# Nanobody replacements against a cyanobacterial anti-sigma regulatory factor

The binder covered a patch of strands and adjoining loops on an anti-sigma regulatory factor from Cyanophyceae, where aromatic side chains lay among charged ones. All structures and binding effects here were computed, not measured, and may be mistaken.

Target: MTQSHRLQVNTNLEELAQILDWFNSHYQEKLTRSVLIKSQTILAEAFTNAVRHAHRDKRTETPIEIVVYLHPDQIELQVWDFGPEFDWEQQLKQVQEADPVNAEASGGRGIYLIARLADRFRYYRTPDERNCLQMINDFRTEPVSGQESGIRSQPSQSVSRQEPGVRSQH

Starting nanobody: QVQLQESGGGLVQAGGSLRLSCAASGNTSSIGAMGWYRQAPGKEREFVAGIGSGYTSYADSVKGRFTISRDNAKNTVYLQMNSLKPEDTAVYYCAAFDATSFKNYWGQGTQVTVSS

The predicted pose of the binder on its target:
């Protein structure tokens, strides 16, 4: 039960509002708030990187394609650009090693945020001389670390701040 | 899974023409981009031509001589190679990107030999 939508926009930062409106119109009611906010954020950063970096030497009419797949247990976002091939892994390593707090100063903020907010991502050069950045966020609820039992509606009988199993922490 | 099969290679005199074909089979419904690469003996594989959604691209060395085209109904990409030169001699590989599996697939290659 996978649905998909595609949007093609120009190389222009003003398109960001249309992209986010388009994304929200299809997916806002289908995602939890956490997944929605993370997905909006990485979509915005990936688009901004495509405009400012991948397409820095391209005409405004050069398209950026956005493809979103809603899978049963995850959302997948793809941003396609016509920029030169880019060593995403090397650039991410450089941003992480330089100083994560100051990574924003050199235009590395978007790469850093994508790497931290997407559950998984891949970057690929395609045979038609485009780049595709894939970003995936899972829908599954993650257990709260420790033993924070406040999420379950379980009667609080014998459990306390040290439970076997989940270990609800308090 | 996608399989690619190239055909149309062979021996041709300089100035001649060849047309390569690459037929895709298997789970082809989400193939979004296809292209041609080549590798001459002792050299790295290099891009030749690519075709995607409404866009074609060519290496500078073949621009004006080679034309890529696609028949979506047959899941086949073509490379029309005109005005061939000895430096075009190489094994030509077809590649396809499948957006669902997020993988590139490669053919086994077809030899093109341009004699002077």

Numbering was sequential along each chain. Initially, binder Tyr37, Ala95, Phe97 and Asn104 surrounded target Pro127, while binder Phe102 lay across target Arg122, Tyr124, Cys132 and Gln134. Each round was compared with the baseline, the best design up to then.

## Round 1: Thr100Arg

Thr100Arg was flagged as probably neutral for predicted affinity. In CDR3, threonine had made no lasting contact, and arginine only grazed the like-charged target Arg122. Binder Phe102 also reached target Tyr123, without evident benefit.

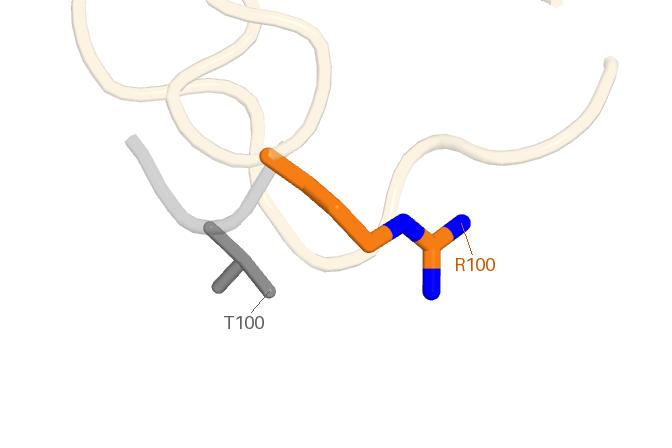
Thr100Arg, with no target residue near enough to draw; close-ups show old side chains gray, new ones orange and target residues blue. Here and below, any dashes link polar atoms that lie close in one sampled model; only those that persist from model to model count as bonds in the text.

## Round 2: Tyr55Gly and Asp98His

Introducing Tyr55Gly and Asp98His left predicted affinity about level. CDR2 lost its ring contact with target Phe82, but the binder repositioned and its Ser53 hydrogen-bonded to target Arg130, perhaps compensating. Neither residue at CDR3 position 98 engaged the target.

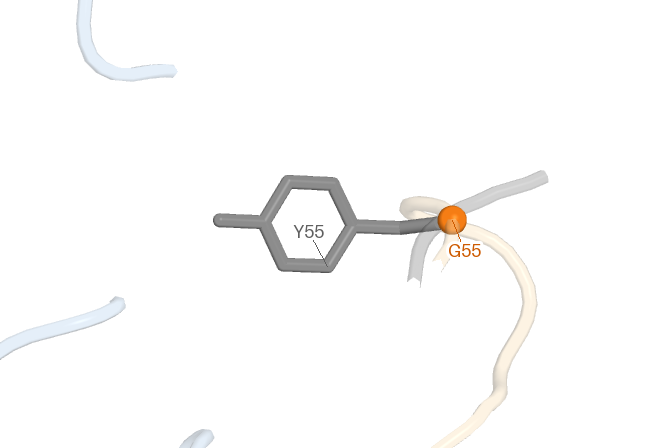
Tyr55Gly, with the old binder overlaid on the new pose and no target residue within drawing range.

## Round 3: Asn104Lys

With Asn104Lys, the binder likely ranked below the baseline. This CDR3 asparagine had touched target Tyr124 and Pro127 and hydrogen-bonded to the Arg125 backbone. Lysine yielded no reliable placement, possibly being too long to preserve that bond.

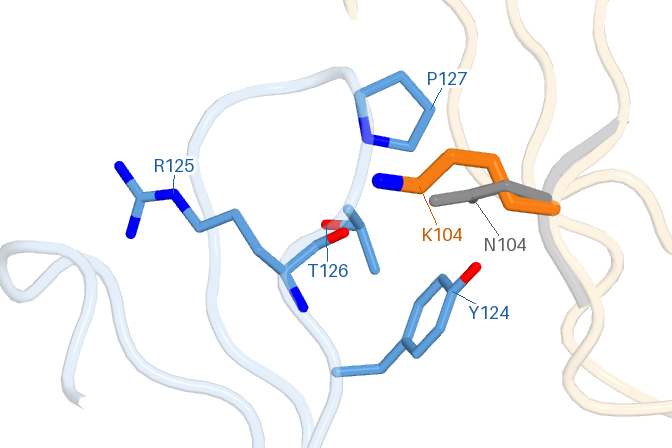
Asn104Lys overlaid on the earlier pose, beside target Tyr124, Arg125, Thr126 and Pro127.

## Round 4: Tyr55Gly

Tyr55Gly alone registered no clear change in predicted affinity. Again, contact with target Phe82 gave way to a bond between binder Ser53 and target Arg130, so that exchange did not require His98.

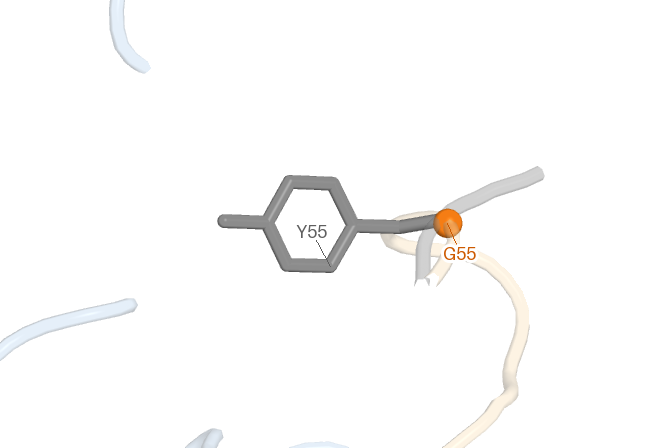
Tyr55Gly, with the old binder superimposed on the new pose and no target residue close enough to show.

## Round 5: Ala33Pro

Introducing Ala33Pro raised predicted affinity greatly. In CDR1, alanine had met only target Asp128; proline also reached Trp80 and Thr126. In the binder framework, Tyr37 gained hydrogen bonds to target Glu129 and the Pro127 backbone, and Phe47 met target Asp128. The rigid ring plausibly filled space and seated the binder more snugly. Pro33 entered the baseline.

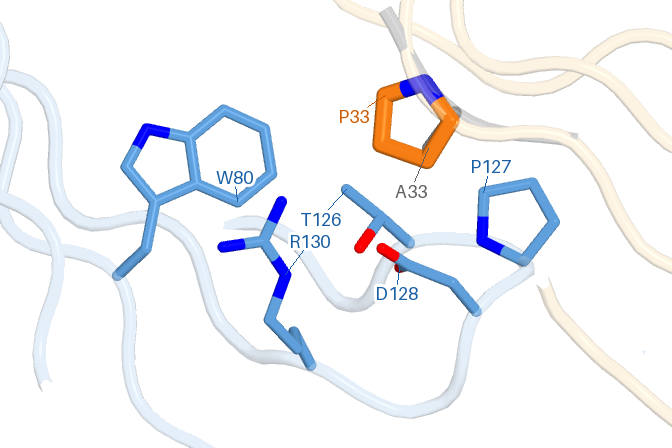
Ala33Pro, with the old binder overlaid on the new pose, near target Trp80, Thr126, Pro127, Asp128 and Arg130.

## Round 6: Lys103Arg

With Lys103Arg, the binder likely ranked alongside the baseline. The CDR3 lysine had rested against target Tyr124, whereas arginine kept the charge but only brushed the ring. That contact apparently mattered little.

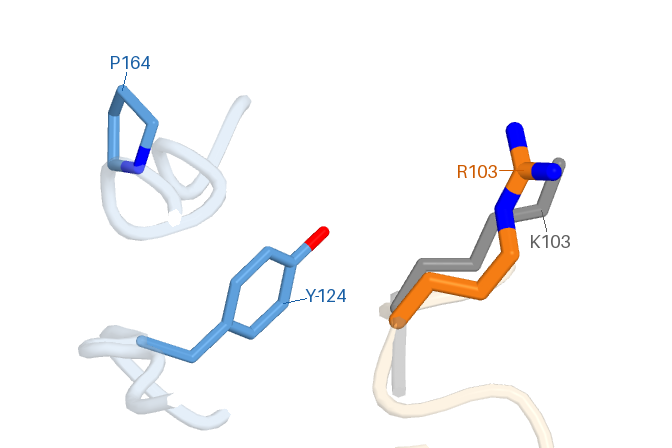
Lys103Arg with target Tyr124 and Pro164.

## Round 7: Phe97Tyr

Phe97Tyr was flagged for a possible affinity loss. Tyrosine kept this CDR3 position's contacts with target Tyr124, Thr126 and Pro127 but lost Trp80. The binder moved, and its Lys103 and Asn104 disengaged from target Tyr124. The added hydroxyl may have fitted poorly among these rings.

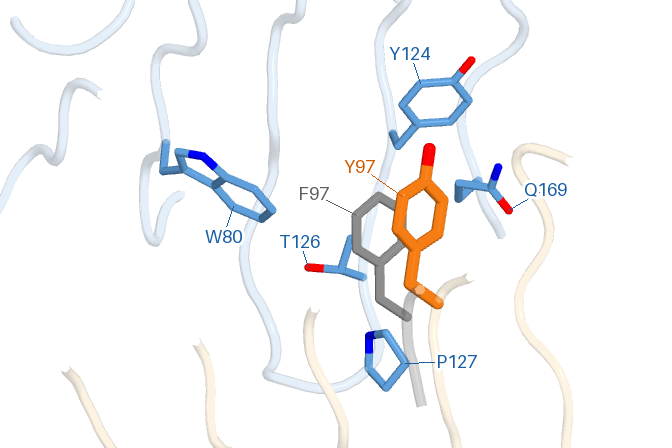
Phe97Tyr among target Trp80, Tyr124, Thr126 and Pro127.

## Round 8: Gly54Val

Introducing Gly54Val kept predicted affinity roughly unchanged. Where the CDR2 glycine had made no contact, valine skimmed target Gln8, and binder Ser53 hydrogen-bonded to target Glu65. Valine seemed too loosely engaged to help.

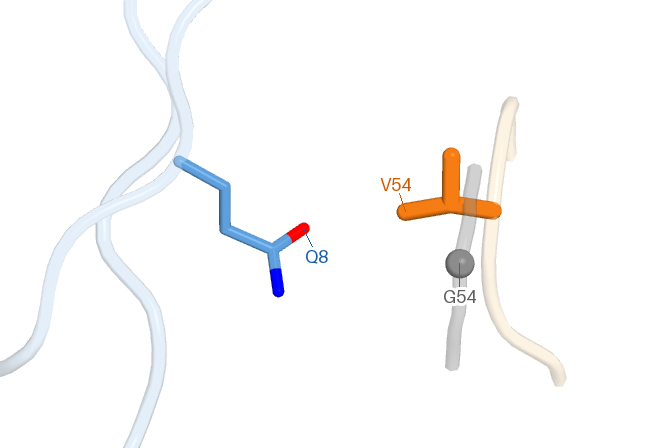
Gly54Val near target Gln8.

## Round 9: Thr100Arg and Lys103Arg

With Thr100Arg and Lys103Arg together, the binder likely stayed level with the baseline. As they had separately, the arginines only glanced off target Arg122 and Tyr124, respectively.

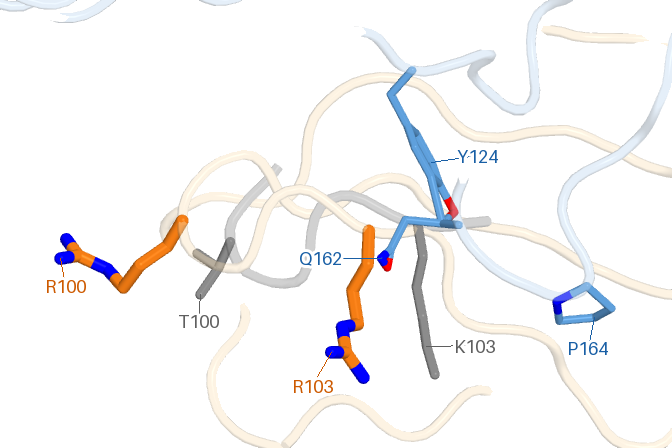
Thr100Arg and Lys103Arg with target Tyr124, Gln162 and Pro164.

## Round 10: Gly35Thr

Gly35Thr drew a flag for a large predicted affinity loss. This CDR1 glycine had lightly touched target Pro127, and threonine left the complex without a dependable arrangement. A branched side chain probably took space the target loop needed.

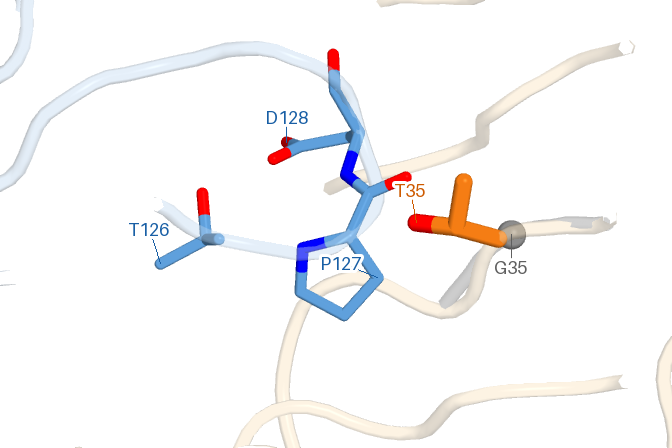
Gly35Thr overlaid on the earlier pose, beside target Thr126, Pro127 and Asp128.

## Round 11: Ala95Glu

Introducing Ala95Glu sharply lowered predicted affinity. At the base of CDR3, alanine's methyl had sat against target Pro127. Glutamate gave no trustworthy docking, perhaps because it forced bulk and charge into a tight, nonpolar spot.

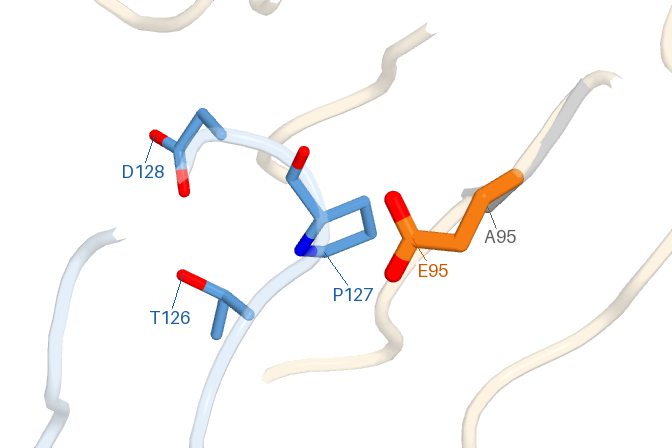
Ala95Glu superimposed on the earlier pose, near target Thr126, Pro127 and Asp128.

## Round 12: Gly52Ile

With Gly52Ile, the binder likely fell far below the baseline. The CDR2 glycine had just reached target Asp128; with isoleucine, the binding position became uncertain. Crowding beside that aspartate was a plausible cause.

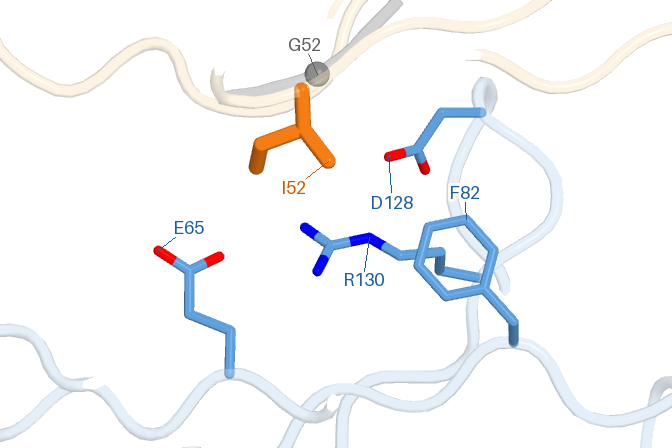
Gly52Ile with target Glu65, Phe82, Asp128 and Arg130.

## Round 13: Ser57Gly

Ser57Gly was marked as probably neutral for computed affinity. CDR2 lost a faint contact with target Asp128, and binder Lys103 left target Tyr124. Both contacts appeared dispensable.

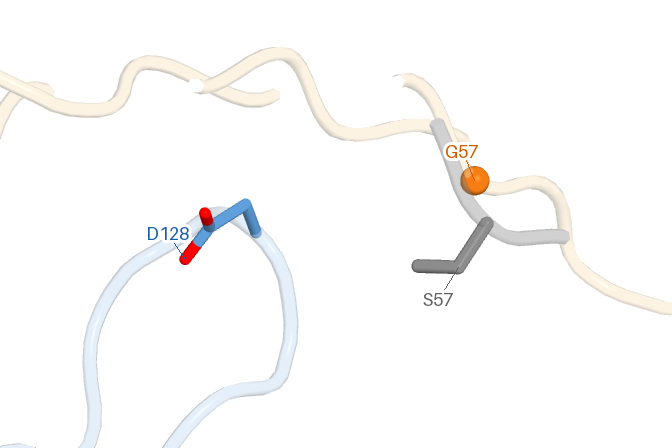
Ser57Gly near target Asp128.

## Round 14: Gly54Val and Tyr55Gly

Introducing Gly54Val and Tyr55Gly together raised predicted affinity. The binder resettled, and the previously uninvolved position 54 nestled against target Gln8, Pro63, Glu65, Phe82 and Arg130. Position 55 gave up target Phe82, while binder Ser53 hydrogen-bonded to both target Glu65 and Arg130.

Each replacement had been neutral alone, though Tyr55Gly was tested before Pro33 arrived. Removing the tyrosine plausibly let valine into the patch. Both joined the baseline.

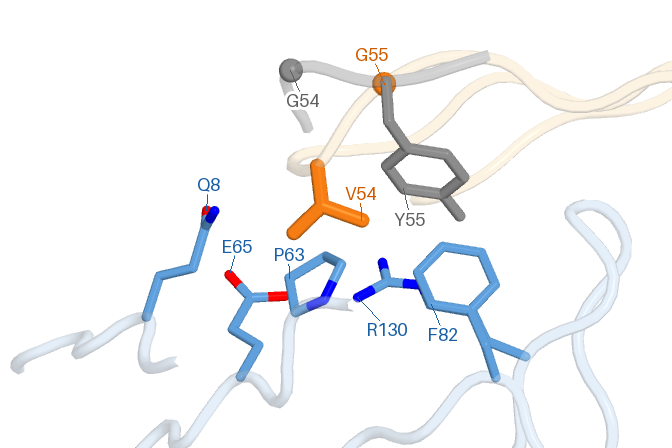
Gly54Val and Tyr55Gly, with the old binder overlaid on the new pose, beside target Gln8, Pro63, Glu65, Phe82 and Arg130.

## Round 15: Val54Gly

With Val54Gly, the binder likely ranked far below the baseline. Valine's packing vanished, leaving a backbone hydrogen bond to target Glu65, and binder Ser53 traded target Arg130 for Arg6. This suggested that Gly55 helped only with valine filling the neighboring space, so Val54 stayed.

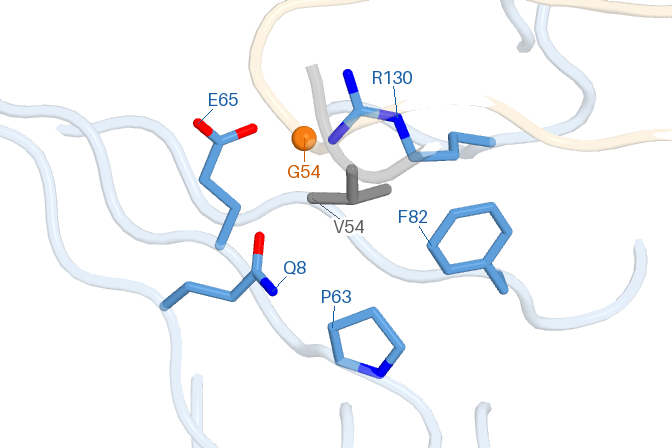
Val54Gly with target Gln8, Pro63, Glu65, Phe82 and Arg130.

## Round 16: Ala99Leu

Ala99Leu was flagged for a possible affinity gain. The CDR3 alanine had made no lasting contact, but leucine reached target Trp80. As the binder adjusted, its Phe102 lost target Arg122 and Cys132, and its Asn104 lost a backbone hydrogen bond to target Tyr124. Covering the indole with a nonpolar side chain apparently outweighed these losses, and Leu99 was kept.

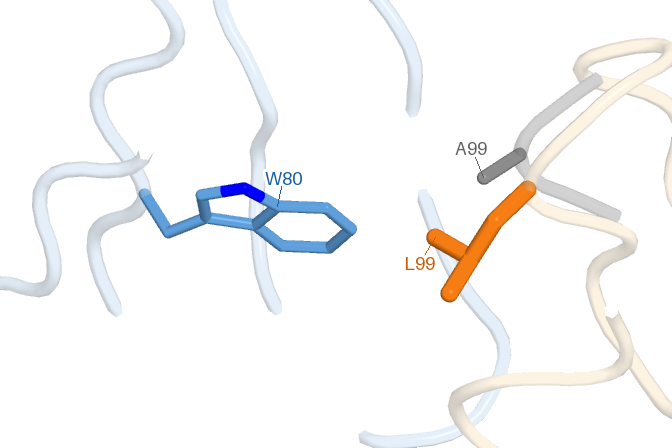
Ala99Leu against target Trp80.

## The resulting design

The best design carried Ala33Pro, Gly54Val, Tyr55Gly and Ala99Leu. It was predicted to bind far better than the start, with a confidently modelled interface.

Final nanobody: QVQLQESGGGLVQAGGSLRLSCAASGNTSSIGPMGWYRQAPGKEREFVAGIGSVGTSYADSVKGRFTISRDNAKNTVYLQMNSLKPEDTAVYYCAAFDLTSFKNYWGQGTQVTVSS

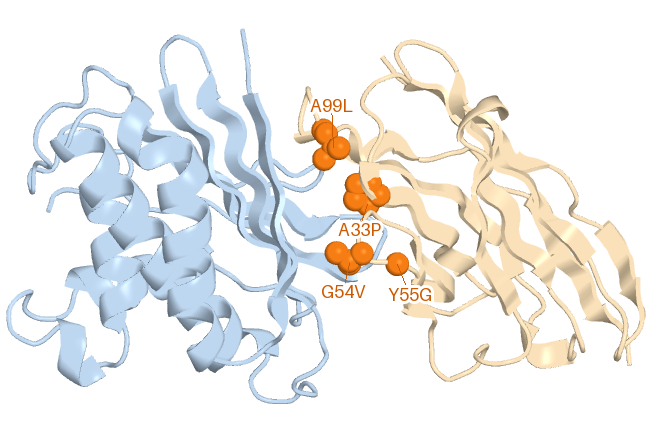
The whole final complex, with the target pale blue, the binder pale orange and changed side chains as orange spheres.

## What the predictions favored

Around target Trp80, the predictions favored nonpolar binder side chains: Pro33, Leu99 and Phe97, which fared better than tyrosine. The target's Pro127 to Glu129 segment was held by binder Tyr37, Phe47 and Ala95. Binder Asn104 supplied a short polar link to the target Arg125 backbone, and Phe102 covered target Tyr124 and Gln134.

At the patch around target Phe82, the models preferred binder Val54 paired with Gly55, with Ser53 bonding to target Glu65 and Arg130. Binder positions 35, 52 and 95 appeared to need small residues, although only one alternative was tried at each. Bulk there, lysine at 104 and removal of Val54 beside Gly55 were all disfavored, while the replacements tried at 57, 98, 100 and 103 offered no clear predicted benefit.